# Reading a nanobody interface on a putative pre-16S rRNA nuclease

The target is a putative pre-16S rRNA nuclease from a Paceibacterota bacterium, possibly one domain of it. As the name says, such an enzyme is thought to help trim the precursor of ribosomal RNA.

Target sequence: MSIILAIDYGLARIGLAISYVGLAEPLKVIKNDLTASKLNIGDQALEEIKNIIEKEKVEKIVLGISEQEMAKKTLEFSEHLKSLFSLDVILVDEALSSYEVEQRLKELPKKNRRQAIDHYAAAIILENYLDLC

The site centers on a largely nonpolar strand, V89 to V92, ending at D93. Around it lie a helix with A71, K72, L75, S78, E79 and K82, the loop residues S66, E67, Q68 and D88, and Y129 and L132 near the chain's end.

The binder is a nanobody, numbered here sequentially along its chain.

Starting sequence: QVQLQESGGGLVQAGGSLRLSCAASGRTSGLVAMGWFRQAPGKEREFVAAVLWKVDTTYNADSVKGRFTISRDNAKNTVSLQMNSLKPEDTAVYYCAAWRMLPLGTPSPQYWGQGTQVTVSS

Structure prediction before any mutation:
Amino acid sequence: MSIILAIDYGLARIGLAISYVGLAEPLKVIKNDLTASKLNIGDQALEEIKNIIEKEKVEKIVLGISEQEMAKKTLEFSEHLKSLFSLDVILVDEALSSYEVEQRLKELPKKNRRQAIDHYAAAIILENYLDLC
Amino acid sequence: QVQLQESGGGLVQAGGSLRLSCAASGRTSGLVAMGWFRQAPGKEREFVAAVLWKVDTTYNADSVKGRFTISRDNAKNTVSLQMNSLKPEDTAVYYCAAWRMLPLGTPSPQYWGQGTQVTVSS
């Protein structure tokens, strides 16, 4: 089974989800501090992603692409990841409605809701990718 | 499912122009890109051009760069290929293609049209 990391890329926060055996799991949200950044990803955020890729032996990255200017930044980020890690990078539509995210949050215990949105969005991106496979 | 229907193929003299169009129907939400491939007799199908559906980014094969222009009309769910300065080597069946998953590097579409013949005579 391929180990797949899904990314919900944002300028302030990055949501991560992972699949080990074909089931998407929310993983974490990391801060994206762009101060002095050259590549739309902060140095600490990139190091956290690198560590996850190495630790979990990630073989493929799935990245949600949104619209307009954010889509352009996401495309730049995706090319950077492909260059740095020599992994397959696959773009899918980030057609997450606020409704879909909110429905998923209602199913979580209350203590988990304050942590959930970006990595939960990444898990939905990953679920959608897996359904296409 | 997504259905793709090409139009605009035909016979044209070398140096001439043609405009291909492709209309997408069915479950078109979630498409990431649309584009064109072509297949000449006895050859493998090859990439021609693609455009991202939500941003103004286009890709062109080197063999058609500067001569072919891809464009999209999201309101009509169509993609068009303007082909100028046509050469006999451009003779092929041209296939519309669409992606829900777009691998960087070597694109592999999930949906294909039926194809339209383009013939360039000298």

In this first reference, CDR3 lies along the target's strand: the backbones of L102 and L104 hydrogen-bond with L91 and V89. In CDR2, K54 forms a salt bridge with the target's D93, while its backbone bonds with Q68. Everything below, structures and outcomes alike, is computed from predicted complexes and their interfaces; nothing has been measured.

## 1. K54D and L104V

What happens when K54 in CDR2 becomes aspartate and L104 in CDR3 becomes valine?

Computed binding goes down sharply, so the reference stays as it was. K54 pairs with the target's D93 and rests against E67; L104 lies among S78, E79, K82, V89 and L91. The new complex is not predicted with confidence, so its contacts cannot be read. A likely factor is charge: K54D puts a negative side chain near two target acids.

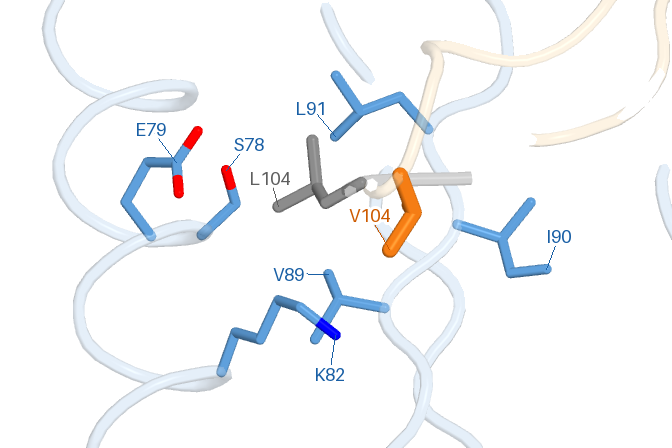
L104V laid onto the earlier design's pose, with the old side chain gray, the new one orange and target residues including E79, K82, V89 and L91 blue. These views use one predicted model apiece and draw its polar contacts as dashes; the discussion ignores those that don't recur across predictions.

## 2. G30Q, K54R and P103F

Can K54 become arginine, still positive, while G30 in CDR1 becomes glutamine and P103 in CDR3 becomes phenylalanine?

Computed binding drops a long way, and the reference does not change. G30 only grazes the target's D93, and P103 has slight contact with V89 and I90. No reliable placement emerges for the new side chains. Since K54R keeps the positive charge, added bulk at the three positions is a more plausible problem than lost charge, but the mutations cannot be separated.

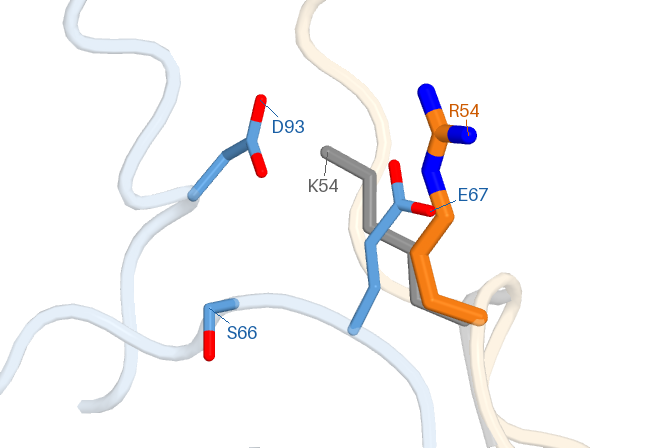
K54R laid onto the earlier design's pose, near the target's S66, E67 and D93.

## 3. L102T and L104E

How does CDR3 fare with threonine at 102 and glutamate at 104?

Much worse: computed binding goes down by a large margin, and both leucines stay in the reference. L102 covers the target's L91, and L104 reaches V89, L91 and the helix beside them. The prediction is too uncertain to show what replaces these contacts. Polar or charged side chains probably suit this nonpolar strand poorly.

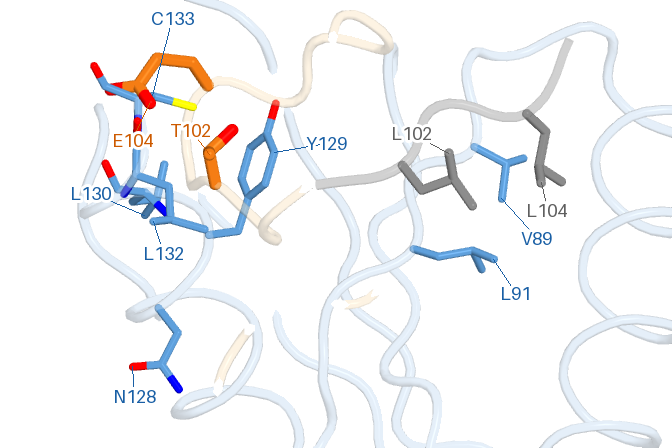
L102T and L104E laid onto the earlier design's pose, near target residues including V89, L91, Y129 and L132.

## 4. G30Y and L102G

What if bulk is added in CDR1, with G30Y, and removed in CDR3, with L102G?

Computed binding again falls steeply, leaving the reference untouched. G30 sits at the edge, by the target's D93, whereas L102 lies against L91. The new pose is uncertain. Glycine has no side chain to cover L91, which may explain part of the loss; the share due to tyrosine is unknown.

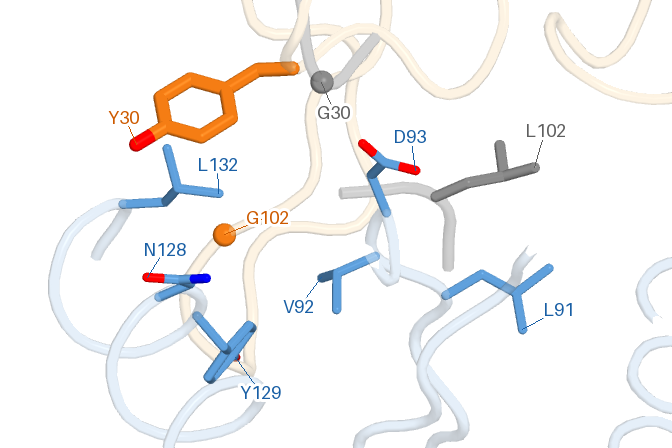
G30Y and L102G laid onto the earlier design's pose, near target residues including L91, V92, D93 and Y129.

## 5. V55I and P103G

Does a slightly larger side chain at V55 in CDR2 help, when P103 in CDR3 becomes glycine?

No; computed binding goes down heavily, and the reference holds. V55 touches the target's A71, while P103 lightly meets V89 and I90. With no dependable pose to compare, the contacts don't explain the result, nor do they show which mutation matters more.

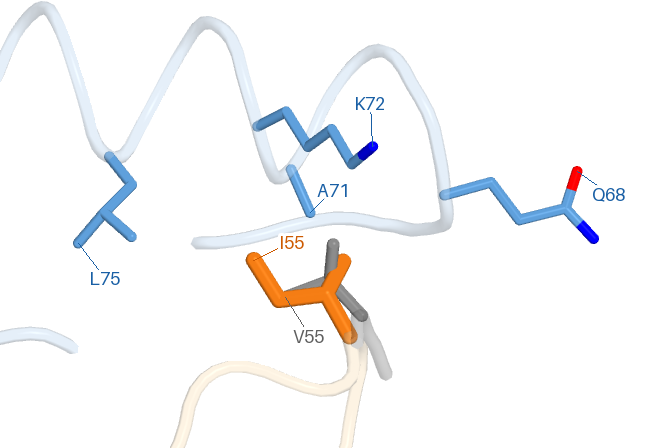
V55I near the target's Q68, A71, K72 and L75.

## 6. G30A and K54E

What does glutamate do at position 54, with alanine at position 30?

It accompanies a large fall in computed binding, and neither mutation is kept. K54 offers the target's D93 an opposite charge; glutamate offers a matching one, with E67 also nearby. Repulsion is therefore a reasonable inference, though the complex is poorly defined and G30A comes along too.

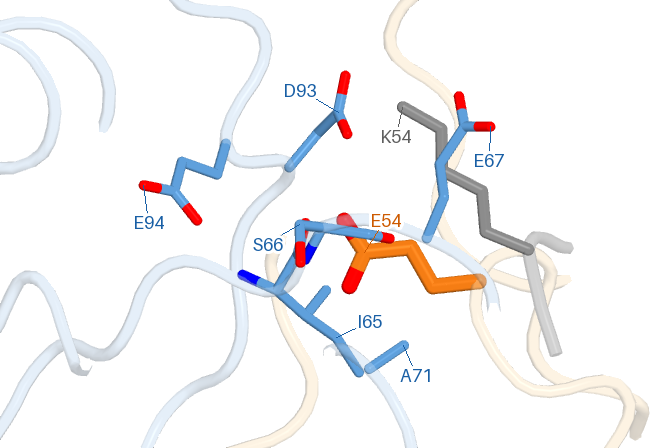
K54E laid onto the earlier design's pose, near target residues including S66, E67, A71 and D93.

## 7. L104V and T106R

L104V returns, now with T106R, also in CDR3. Which way does the design move?

Computed binding goes up, and this design becomes the reference, carrying V104 and R106. V104 keeps its backbone bond with the target's V89 and still touches E79, K82, V89 and L91, but gives up S78. R106, like T106 before it, has no steady contact, while the binder's M101 gains one with I90. Valine's smaller size may fit better here, but the credit could equally belong to T106R.

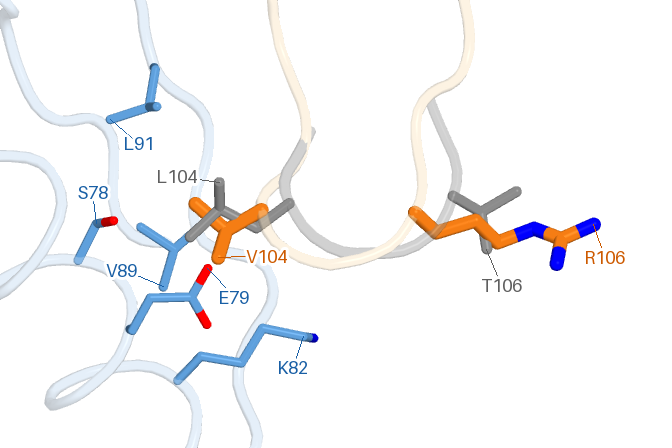
L104V and T106R, with the target's S78, E79, K82, V89 and L91.

## 8. K54N and S108E

Can asparagine, polar but uncharged, stand in for K54 while S108 in CDR3 becomes glutamate?

Computed binding goes down, so K54 and S108 remain. N54 preserves much of the old pattern: it rests against the target's E67, and its backbone still bonds with Q68. The salt bridge with D93, however, becomes a hydrogen bond. Losing that charge pairing may cost something; S108E, away from the target both before and after, may also contribute.

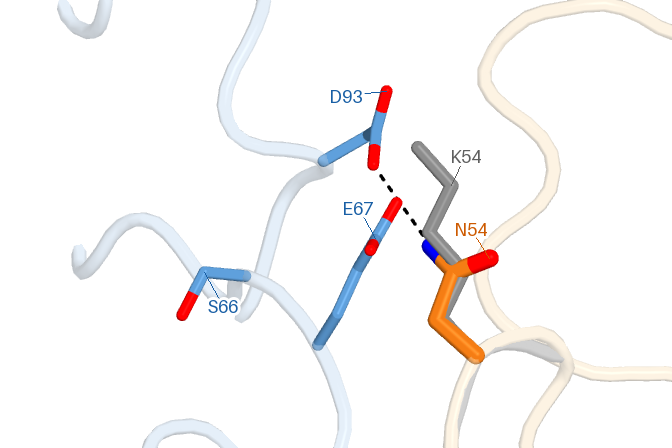
K54N near the target's S66, E67 and D93.

## 9. G30V, L102F and V104L

What follows when G30 becomes valine, L102 becomes phenylalanine and V104 goes back to leucine?

A decline: computed binding goes down, and the reference keeps G30, L102 and V104. Yet F102 still covers the target's L91, L104 regains S78, and both backbone bonds persist. K54 even adds a salt bridge with E67. Elsewhere, V55 loses Q68, and M101 trades I90 for V92. These mixed changes don't explain the result.

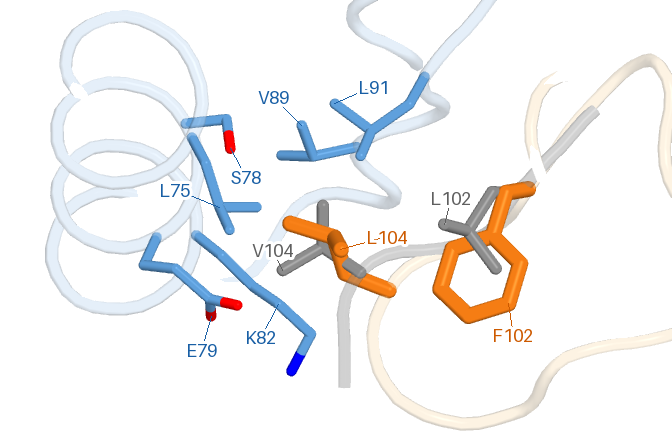
L102F and V104L near target residues including S78, E79, K82, V89 and L91.

## 10. K54Y, V104I and Q110D

How does the reference respond to tyrosine at 54, isoleucine at 104 and aspartate at 110, near the end of CDR3?

Badly, with a large drop in computed binding; all three mutations are left behind. K54 holds the target's D93 by charge, V104 lies against V89 and its neighbors, and Q110 has no steady contact. The new arrangement cannot be trusted in detail. Tyrosine cannot replace lysine's positive charge, which may matter, but the other two changes are not ruled out.

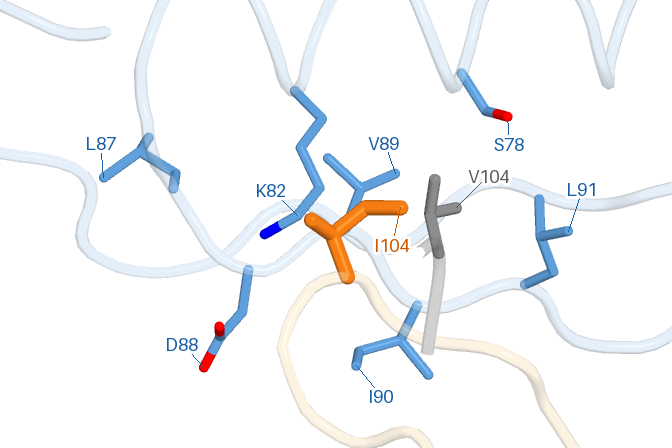
V104I laid onto the earlier design's pose, near target residues including K82, V89, I90 and L91.

## 11. K54N, L102W and P103I

K54N is tried again, this time with tryptophan at 102 and isoleucine at 103. Does the company change the outcome?

Computed binding goes up, and N54, W102 and I103 all enter the reference. N54 keeps the target's E67 and the backbone bond with Q68 but loses its link to D93. W102 still covers L91, and I103 moves from I90 to D88. Contacts from V55 to Q68 and from V104 to L91 disappear, while R106 gains a salt bridge with D88. That pairing of opposite charges may help offset the losses, though no single mutation can claim the gain.

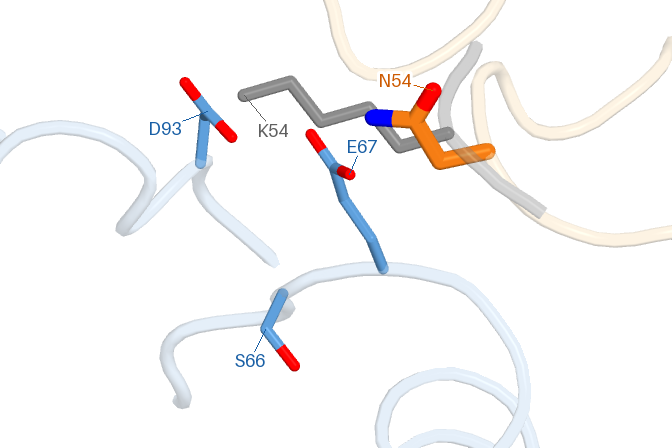
K54N near the target's S66, E67 and D93.

## 12. W102V and I103P

What if tryptophan at 102 shrinks to valine and proline returns at 103?

Computed binding goes down sharply, and the reference retains W102 and I103. V102 still touches the target's L91 and keeps the backbone bond. P103 goes back to I90, and contacts with Q68 and L91 return through V55 and V104. R106, however, loses its salt bridge with D88, a plausible part of the cost.

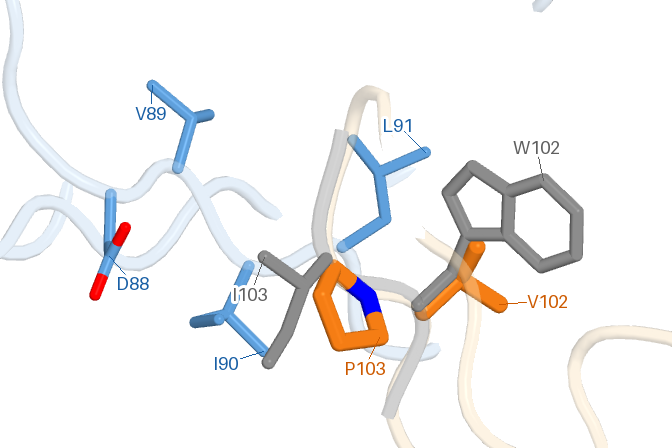
W102V and I103P near the target's D88, V89, I90 and L91.

## 13. G30E and D56G

Is there room for glutamate at position 30, with D56 in CDR2 reduced to glycine?

The prediction is unfavorable: computed binding goes down, and the reference is unchanged. E30 only brushes the target's D93, as G30 does, and position 56 has no steady contact either way. Two negative charges near each other may be unhelpful, but D56G could also play a part.

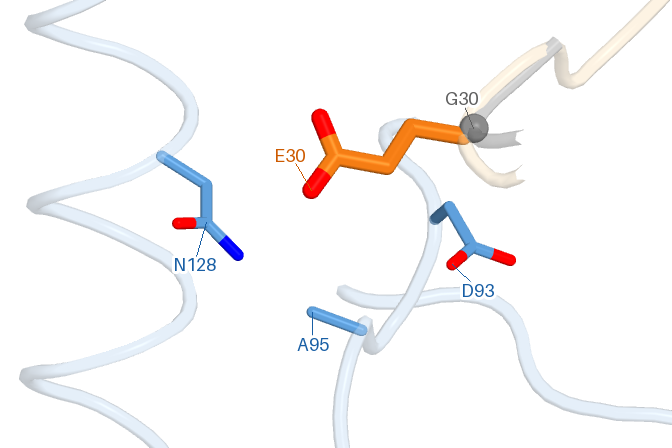
G30E near the target's D93, A95 and N128.

## 14. D56S, Y59V and I103D

What happens when aspartate replaces I103, alongside D56S and Y59V in CDR2?

Computed binding falls far, and none of the three is adopted. The whole pose shifts. D103 comes close to the target's D88, a like charge, and R106 loses its salt bridge there. Y59's light contact with L75 and E79 also vanishes, while position 56 stays clear of the target. Repulsion at D88 is a likely contributor, not a proven sole cause.

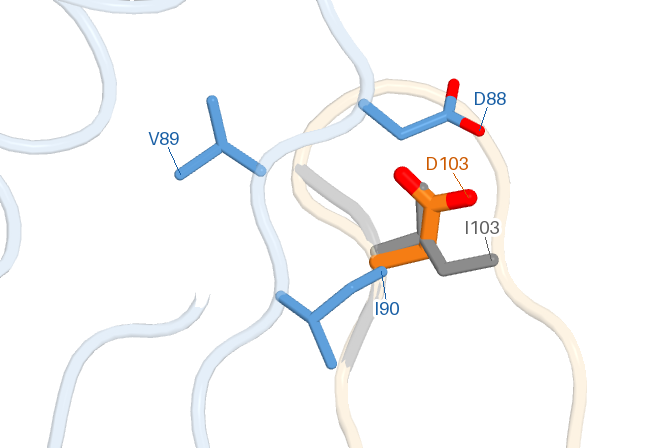
I103D near the target's D88, V89 and I90.

## 15. W53L and P107F

Can mutations away from the target matter? Here W53 in CDR2 becomes leucine and P107 in CDR3 becomes phenylalanine.

Computed binding goes up, and L53 and F107 join the reference. Neither position has a steady target contact before or after, and N54 even loses its contact with E67. The contacts therefore don't explain the gain, and the two mutations cannot be told apart.

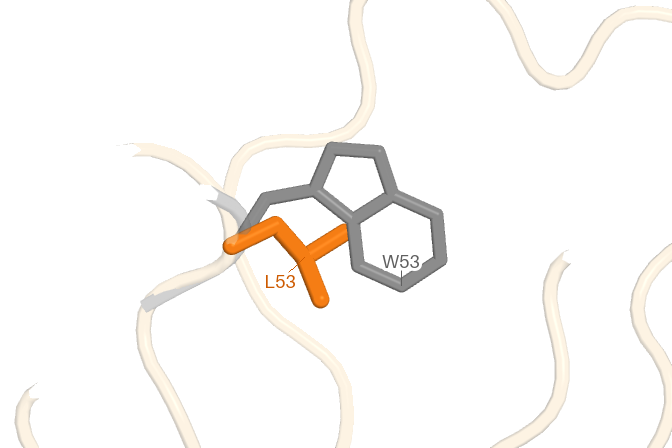
W53L, with no target residue close enough to be drawn.

## The design that results

This last design is the best overall, with computed binding far above the start.

Final sequence: QVQLQESGGGLVQAGGSLRLSCAASGRTSGLVAMGWFRQAPGKEREFVAAVLLNVDTTYNADSVKGRFTISRDNAKNTVSLQMNSLKPEDTAVYYCAAWRMWIVGRFSPQYWGQGTQVTVSS

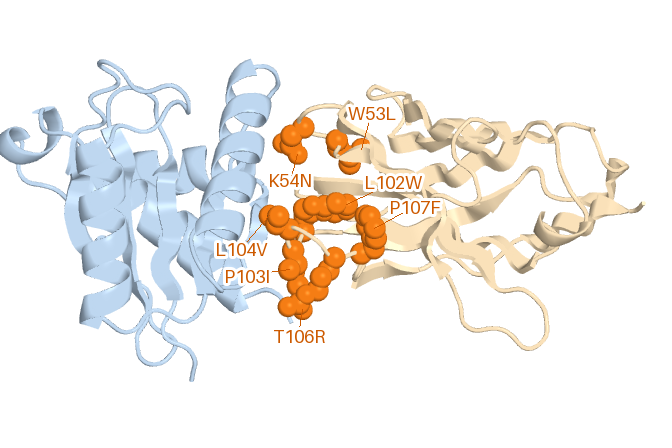
The whole final complex, with the target pale blue, the binder pale orange and the side chains that differ from the start shown as orange spheres.

## What this target wants from a binder

The predictions favor a CDR3 that lies along the target's strand, with backbone bonds from positions 102 and 104 to L91 and V89. Position 102 wants a large nonpolar side chain: tryptophan is in the best design, while threonine, glycine and valine all appear in designs that fall sharply. Phenylalanine also loses, though in mixed company. Position 104 favors valine; glutamate, isoleucine and a return to leucine all come with losses.

At 106, arginine can pair with the target's D88. Position 103 does well as isoleucine beside that bridge, and aspartate there is best avoided.

Position 54 needs care near the target's acids. Aspartate and glutamate look poor, but positive charge alone is not enough, since the arginine design fails too. Asparagine loses in one combination and gains in another; in the final complex it hydrogen-bonds with D93 and the backbone of S66.

V32, L52, V55 and T57 complete the final interface, and glycine at 30 is the safer choice, as every design replacing it loses ground. Positions 53 and 107 are a reminder that useful changes may lie outside the contacts, for reasons these models don't reveal.